# Side-chain substitutions in a minibinder against Cmr5

The starting design is a helical minibinder of 71 residues, set against the CRISPR type III-B/RAMP module-associated protein Cmr5 from Pseudomonadota, or possibly one domain of it.

Target sequence: MQMEEYELASASRRADVEMLLSGGNPRTTAAVHLGGVAVECKLKALIAEYHEIDAWEECSRRKKDPRLGQPIPRPGHGLFAAIKLMDTVYRKAKADPMFLSHLDRVMHPAGATSLDFIELRYVASELDRNALSSWQQSFRYVVNWLIKNKGS

Starting design: DPDIIDFVYAILRDLASPDHPFSEDQKRSARDRLEFAEDLIRDSLEDGTISAETYAEQEALIQRTADRIFG

Predicted starting complex, target first:
């Protein structure tokens, strides 16, 4: 998948979150699940841009991360693992523990029994109001942080 | 002024919160969180952000938490 496709997928998932949470009958578990997917897609786009990857099947050369030693793999659903693939971004994240805490909330939403956002696809119940509010704060923080602190 | 140690404590507190056994999906998630916390304190020791004493204290807490969940 191309970098531009991940950017479009991320934007589409963010629009889905907005729709799912609007109105008088919000669908919170679906929104939190898809919000995690939006951040995952954004991170994939950033990794592809950071390492100049055109397509993952052919895995491009690593440019500025000597610790990997091998072609940059396409990350899975692990948001922290994705951050670590971009050395400059990881160093910025270490300098901002608030970002780390918000990213953890997106990865493992509040009210969770240590489940990650992917496992919410198996959950029928909705989040309580406080858990949703905490997640929304963290989701906005993370998205804004990733836009601001990409690769440079 | 939150620092990386505050983040590690928050992770460990969340993982200590349940009073029931973790499912396999919960164990996988917990492992990922603990592995990142481990990498974070190791990288922070190497770059001088935390002392060796702080690293040893945090490592012990991470290991104790892992033993409780996975042991």
């Amino acid at each position: 998948m191309q970098m531009e496709e991940y950017e479009l997928a991320s934007a589409s998932r963010r629009a889905d979150v907005e729709m799912l949470l609007s109105g008088g009958n919000p669908r919170t578990t679906a929104a939190v699940h898809l919000g995690g997917v939006a951040v995952e897609c954004k991170l994939k786009a950033l990794i592809a841009e950071y390492h100049e990857i055109d397509a993952w099947e052919e895995c491009s050369r690593r440019k500025k991360d000597p610790r990997l030693g091998q072609p940059i793999p396409r990350p899975g659903h692990g948001l922290f693992a994705a951050i670590k693939l971009m050395d400059t971004v990881y160093r910025k994240a270490k300098a901002d523990p608030m970002f780390l805490s918000h990213l953890d909330r997106v990865m493992h939403p509040a009210g969770a029994t240590s489940l990650d956002f992917i496992e919410l696809r198996y959950v029928a119940s909705e989040l309580d109001r406080n858990a949703l509010s905490s997640w929304q704060q963290s989701f906005r923080y993370v998205v804004n942080w990733l836009i601001k602190n990409k690769g440079s | 002024d939150p620092d990386i140690i505050d983040f590690v404590y928050a992770i460990l507190r969340d993982l200590a919160s349940p009073d029931h056994p973790f499912s396999e999906d919960q164990k996988r998630s917990a492992r990922d969180r603990l592995e990142f916390a481990e990498d974070l304190i190791r990288d922070s020791l190497e770059d001088g952000t935390i002392s060796a004493e702080t690293y040893a204290e945090q490592e012990a807490l991470i290991q104790r938490t892992a033993d409780r969940i996975f042991g």

The binder lies mainly along its second helix. There F36 rests among the target's F80, K84, Y90 and L100, while binder residues R28, R33, D39 and D47 form salt bridges. From the first helix, F7 meets the target's F80, L100 and S101.

All structures and binding outcomes here are computer predictions, not measurements. Each step modifies the parent sequence, meaning the best design so far.

## Step 1: I4V and D25H

With I4V and D25H in place, the binder is predicted to underperform the parent sequence. In helix 1, V4 keeps a faint contact with the target's K94 but loses P97. In helix 2, H25 replaces a like-charge pairing with target E119 by a hydrogen bond. That looks favorable, but neighboring binder residue R28 loses its salt bridge to D116. Neither substitution can be blamed alone, and both are dropped.

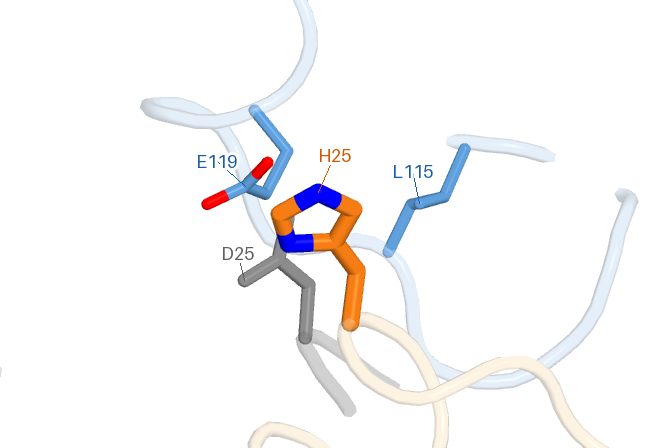
D25H near target L115 and E119, with the old side chain gray, the new one orange and target residues blue. Throughout, dashed lines are the polar contacts of just the one model drawn; the discussion ignores those that don't recur across predictions.

## Step 2: P2M

There is reason to expect that P2M makes binding stronger. Proline in the binder's N-terminal loop touches only target M98, whereas methionine also reaches P97 and S101. The longer, flexible side chain probably covers more of this largely nonpolar patch. P2M joins the parent sequence.

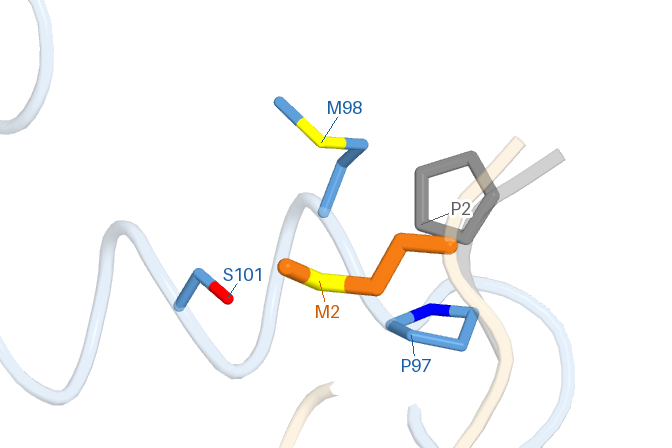
P2M with target P97, M98 and S101.

## Step 3: F7E and F36H

Once F7E and F36H are made, the binder is predicted to grip far more loosely than the parent sequence. Both phenylalanines lie against the hydrophobic surface around target L100, where charged or polar groups would likely be costly to bury. The variant has no reliable pose, so its contacts are unknown. The pair is discarded.

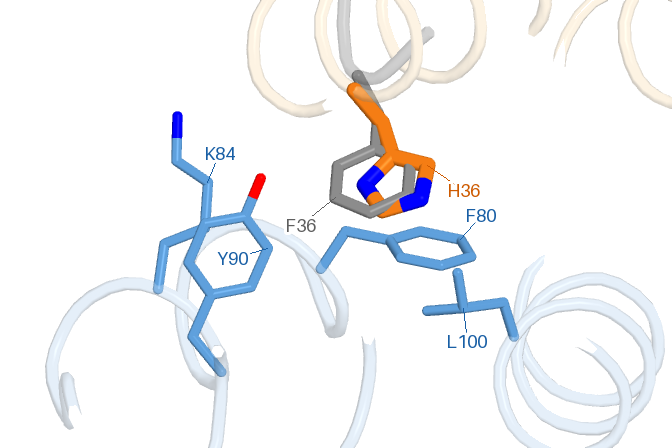
F36H laid onto the parent's pose, with target F80, K84, Y90 and L100.

## Step 4: D39P

With D39P in place, the modelled binder falls short of the parent sequence. D39 forms a salt bridge with target K84, while proline only grazes K84 and Y90. Losing the charge may matter, as may placing a residue with no backbone NH inside helix 2. D39 stays.

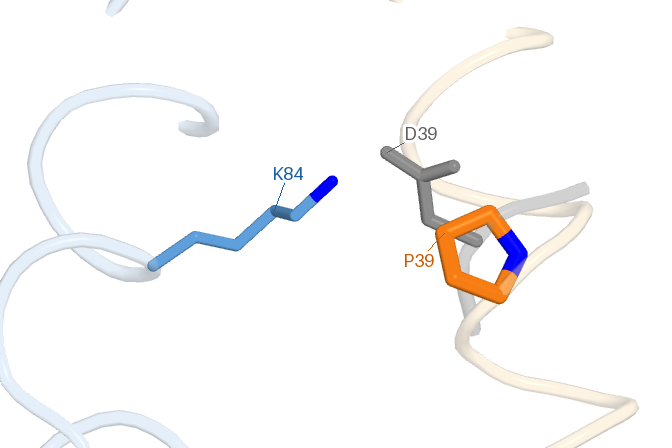
D39P beside target K84.

## Step 5: D3T and P18Q

Together, D3T and P18Q are expected to strengthen binding. Both lie in binder loops. T3, like the aspartate before it, only brushes target P97. Q18 trades proline's packing on T113 for a hydrogen bond to S114, and binder D32 gains one to H108. Glutamine plausibly suits this polar target loop, though its contribution is not isolated. Both substitutions are carried forward.

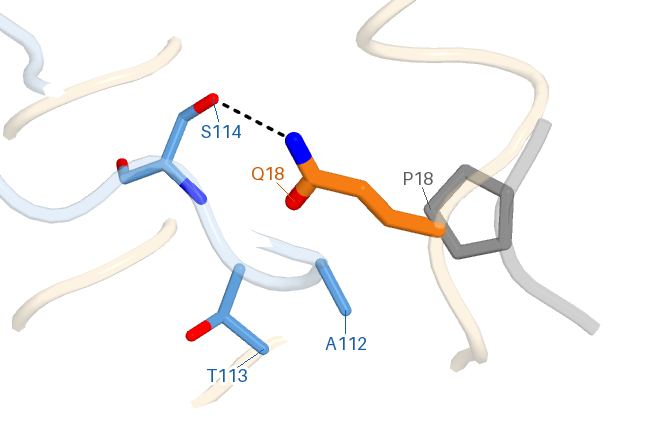
P18Q with target A112, T113 and S114.

## Step 6: F36M

Once F36M is made, the computed grip is about as tight as that of the parent sequence. Methionine keeps target F80 and reaches D104, but gives up K84, Y90 and L100. Binder residues D39 and L40 now also touch F80, which may compensate. With no clear gain, F36 is retained.

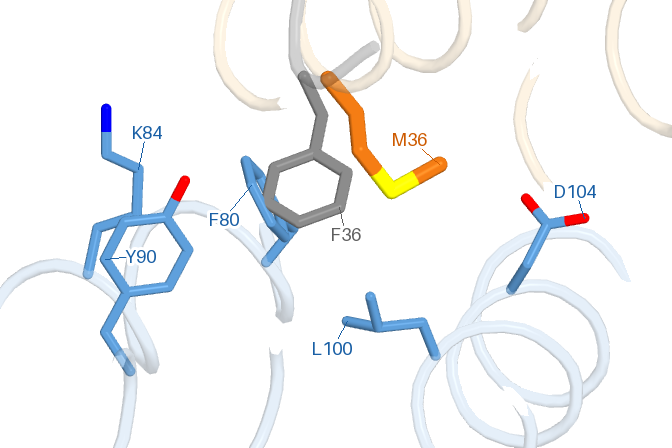
F36M among target F80, K84, Y90, L100 and D104.

## Step 7: D32E

With D32E in place, the binder is predicted to match the parent sequence. The longer acid in helix 2 loses the hydrogen bond to target H108 and approaches the like-charged D116. New contacts from binder Q18 and Q26 to S114 may offset this. D32 stays.

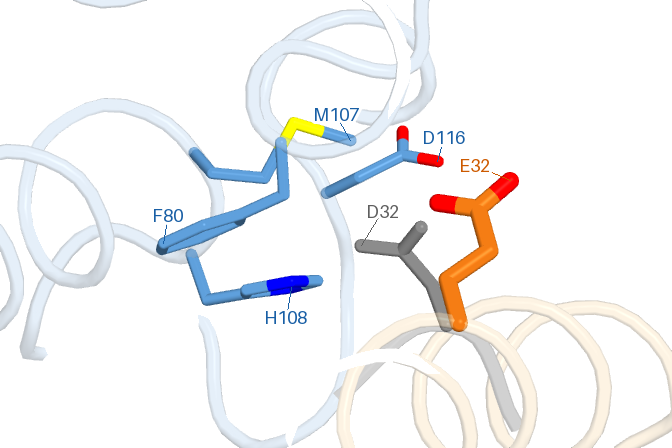
D32E with target F80, M107, H108 and D116.

## Step 8: I11R

There is reason to expect that I11R weakens binding. I11, in helix 1, hardly reaches target D104; arginine forms a salt bridge with it and lies against F80. However, binder R28 loses its bridge to E119, and S29 and D32 lose their hydrogen bonds to H108. The new ion pair seems to cost more than it supplies, and I11 is kept.

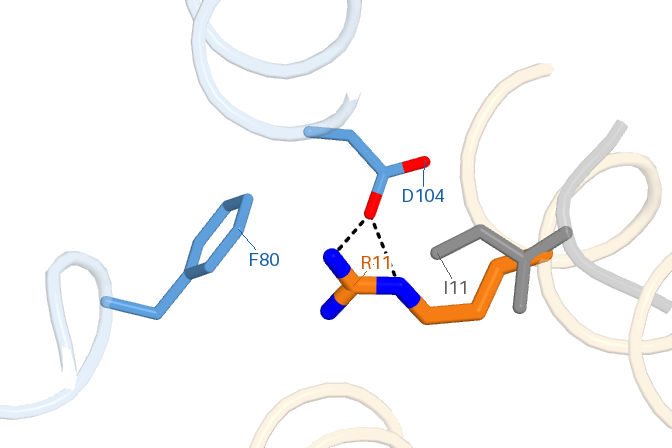
I11R with target F80 and D104.

## Step 9: F7V

Once F7V is made, the binder is expected to hold about as tightly as the parent sequence. Valine keeps target L100 and exchanges S101 for P97. A smaller hydrophobic side chain therefore seems adequate here, but it offers no clear advantage and is not adopted.

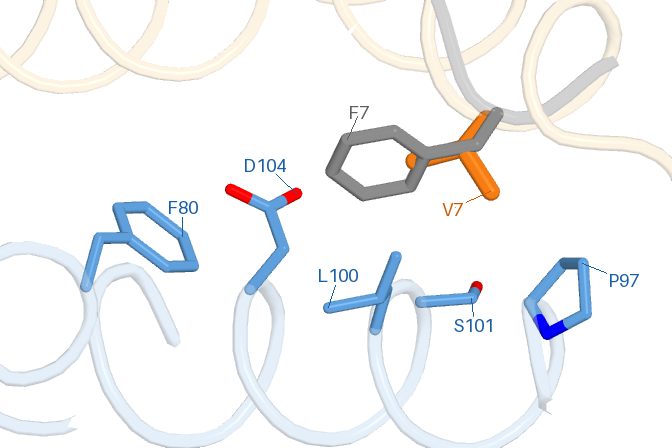
F7V with target F80, P97, L100, S101 and D104.

## Step 10: F7H and I11P

With F7H and I11P in place, predicted binding falls far below that of the parent sequence. Histidine brings polarity to a position that packs on target L100, and proline may distort helix 1. No dependable pose emerges to distinguish these explanations. Both substitutions are dropped.

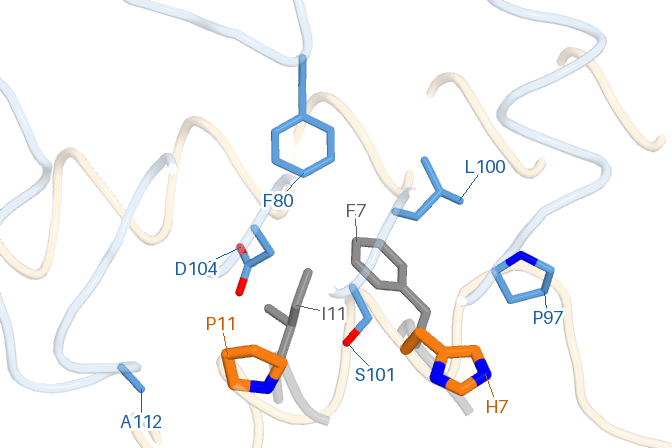
F7H and I11P with target F80, P97, L100, S101, D104 and A112.

## Step 11: D43G

D43G is expected to make binding weaker. Aspartate packs against target Y90 and hydrogen-bonds to it, whereas glycine makes no lasting contact. Binder D47 also loses its bridge to K94, and D32 leaves H108. Glycine's flexibility may loosen helix 2 in addition to removing the local bond. D43 stays.

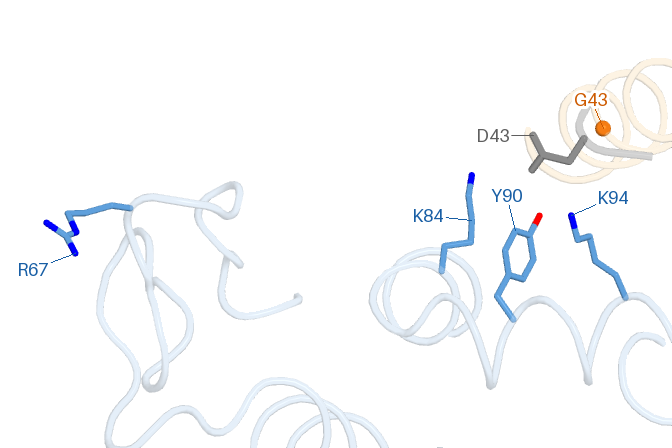
D43G with target R67, K84, Y90 and K94.

## Step 12: D19V and T65S

Once D19V and T65S are made, the binder is predicted to grip more tightly than the parent sequence. Neither position, one in a loop and one in helix 3, steadily touches the target before or after. Binder Q18 and Q26 gain packing on S114, but they also do so in step 7 without net benefit, so the contacts leave this result unexplained. Both substitutions are carried forward.

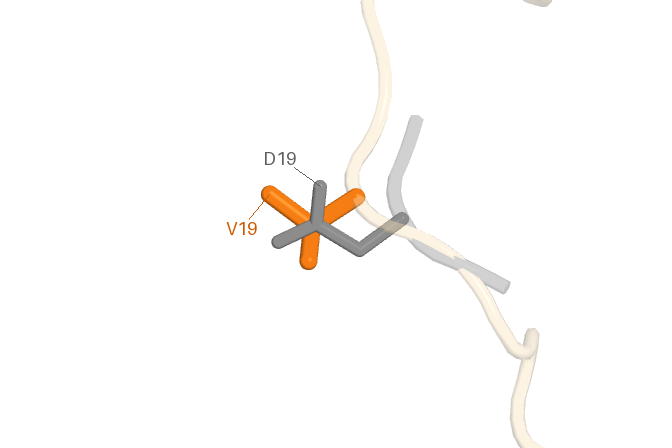
D19V, with no target residue close enough to be drawn.

## Step 13: F36W

With F36W in place, the modelled binder underperforms the parent sequence. Tryptophan keeps target F80 but moves from K84, Y90 and L100 toward L103 and D104. Methionine makes a similar shift without penalty, so the bulk and rigidity of the larger ring are a likelier cause than those lost contacts. F36 remains.

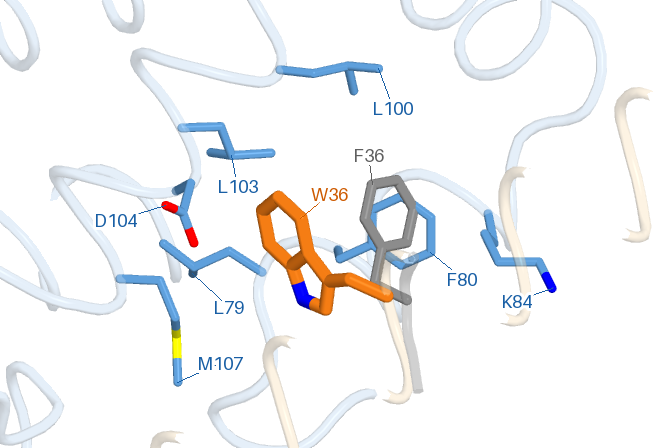
F36W among target L79, F80, K84, L100, L103, D104 and M107.

## Step 14: D47N

There is reason to expect that D47N makes binding neither stronger nor weaker. The neutral amide gives up the salt bridge to target K94, while binder I4 gains packing on K94 and P97. This bridge, far along helix 2, appears dispensable. The parent sequence is unchanged.

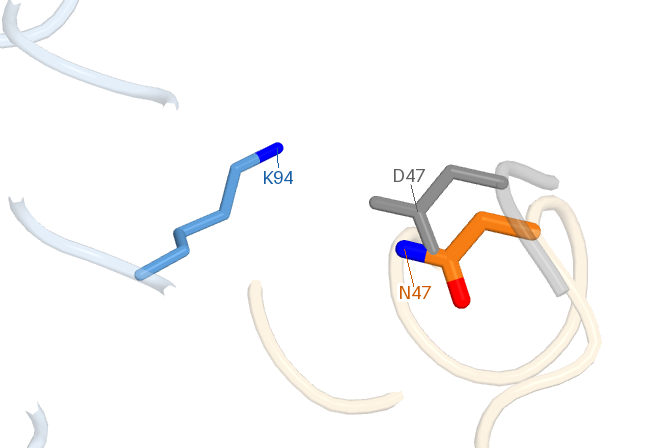
D47N beside target K94.

## Step 15: R28G and F36L

Once R28G and F36L are made, the predicted grip is looser than that of the parent sequence. Glycine removes the salt bridge to target E119 and may destabilize helix 2. Leucine retains only F80 from phenylalanine's partners. Either change could be responsible, and neither is kept.

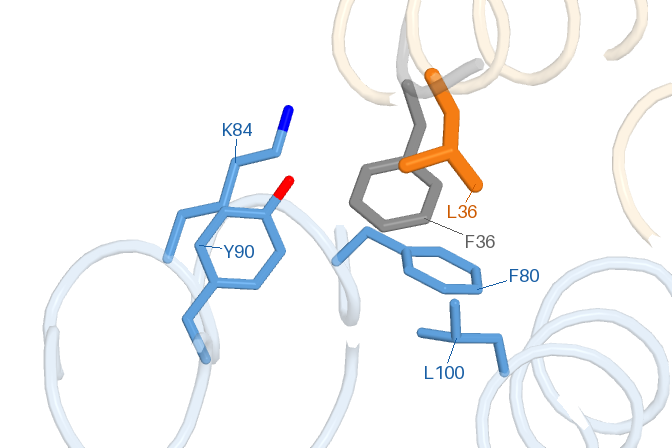
F36L with target F80, K84, Y90 and L100.

## Step 16: F7W and R33Q

With F7W and R33Q in place, the binder is predicted to fare much worse than the parent sequence. W7 preserves phenylalanine's contacts and adds a hydrogen bond to the backbone of target L100. Q33 reduces the salt bridge with D104 to a hydrogen bond and leaves H108 for F80, while binder R28 loses its bridge to E119. Lost charge pairing is a plausible cause, but tryptophan's bulk cannot be excluded. Both are discarded.

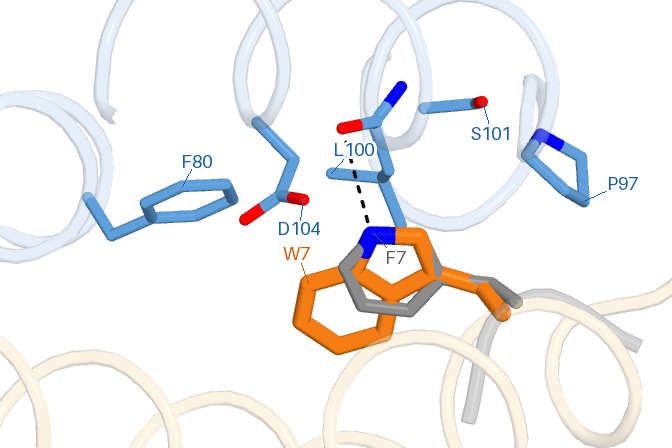
F7W with target F80, P97, L100, S101 and D104.

## Step 17: D32M and D43M

Together, D32M and D43M are expected to weaken binding greatly. M32 leaves target H108 to pack on M107, and M43 lies against Y90 and K94 without the hydrogen bond to Y90. Nonpolar contact apparently cannot replace both acids at once, although their separate costs are unknown. The pair is dropped.

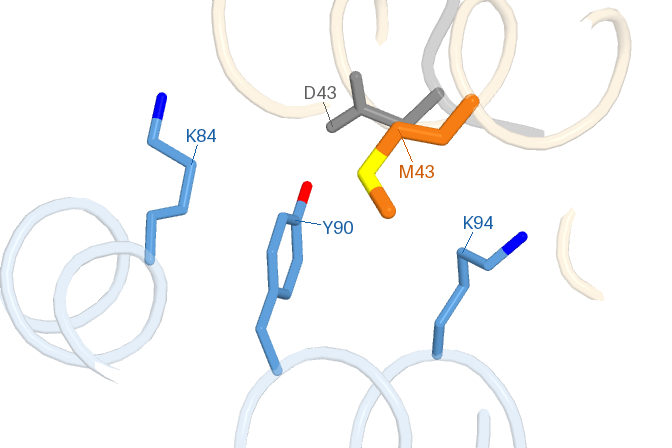
D43M with target K84, Y90 and K94.

## What Cmr5 wants from a binder

The best design comes from step 12 and carries P2M, D3T, P18Q, D19V and T65S. It is predicted to bind far better than the starting design, with a confidently modelled interface.

Final design: DMTIIDFVYAILRDLASQVHPFSEDQKRSARDRLEFAEDLIRDSLEDGTISAETYAEQEALIQRSADRIFG

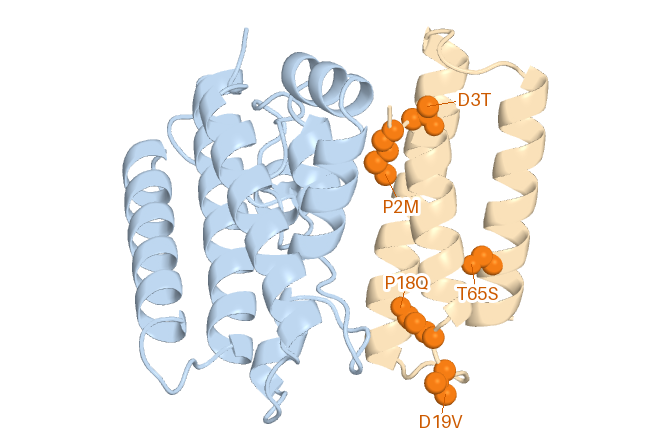
The final complex, with the target pale blue, the binder pale orange and side chains that differ from the start as orange spheres.

The predictions favor a hydrophobic center, with binder positions 7 and 36 covering the target around F80 and L100. Phenylalanine serves at both, and valine at 7 or methionine at 36 is tolerated. Methionine at position 2 extends this cover over P97, M98 and S101, and is the only gain traced to a single substitution.

Around that center, they favor complementary polar groups: binder D39 against K84, D43 against Y90, R33 against D104 and R28 against E119, with S29 and D32 at H108, and Q18 and Q26 along T113 and S114. Support is most direct for D39 and D43, although their single replacements may also disturb the helix. Position 32 accepts glutamate, and 47 can lose its charge.

The predictions disfavor tryptophan at 36, arginine at 11, and proline or glycine within the contacting helices. Paired substitutions also argue against polar residues in the hydrophobic center and against replacing both D32 and D43 with methionine. A new contact is best judged alongside those it displaces.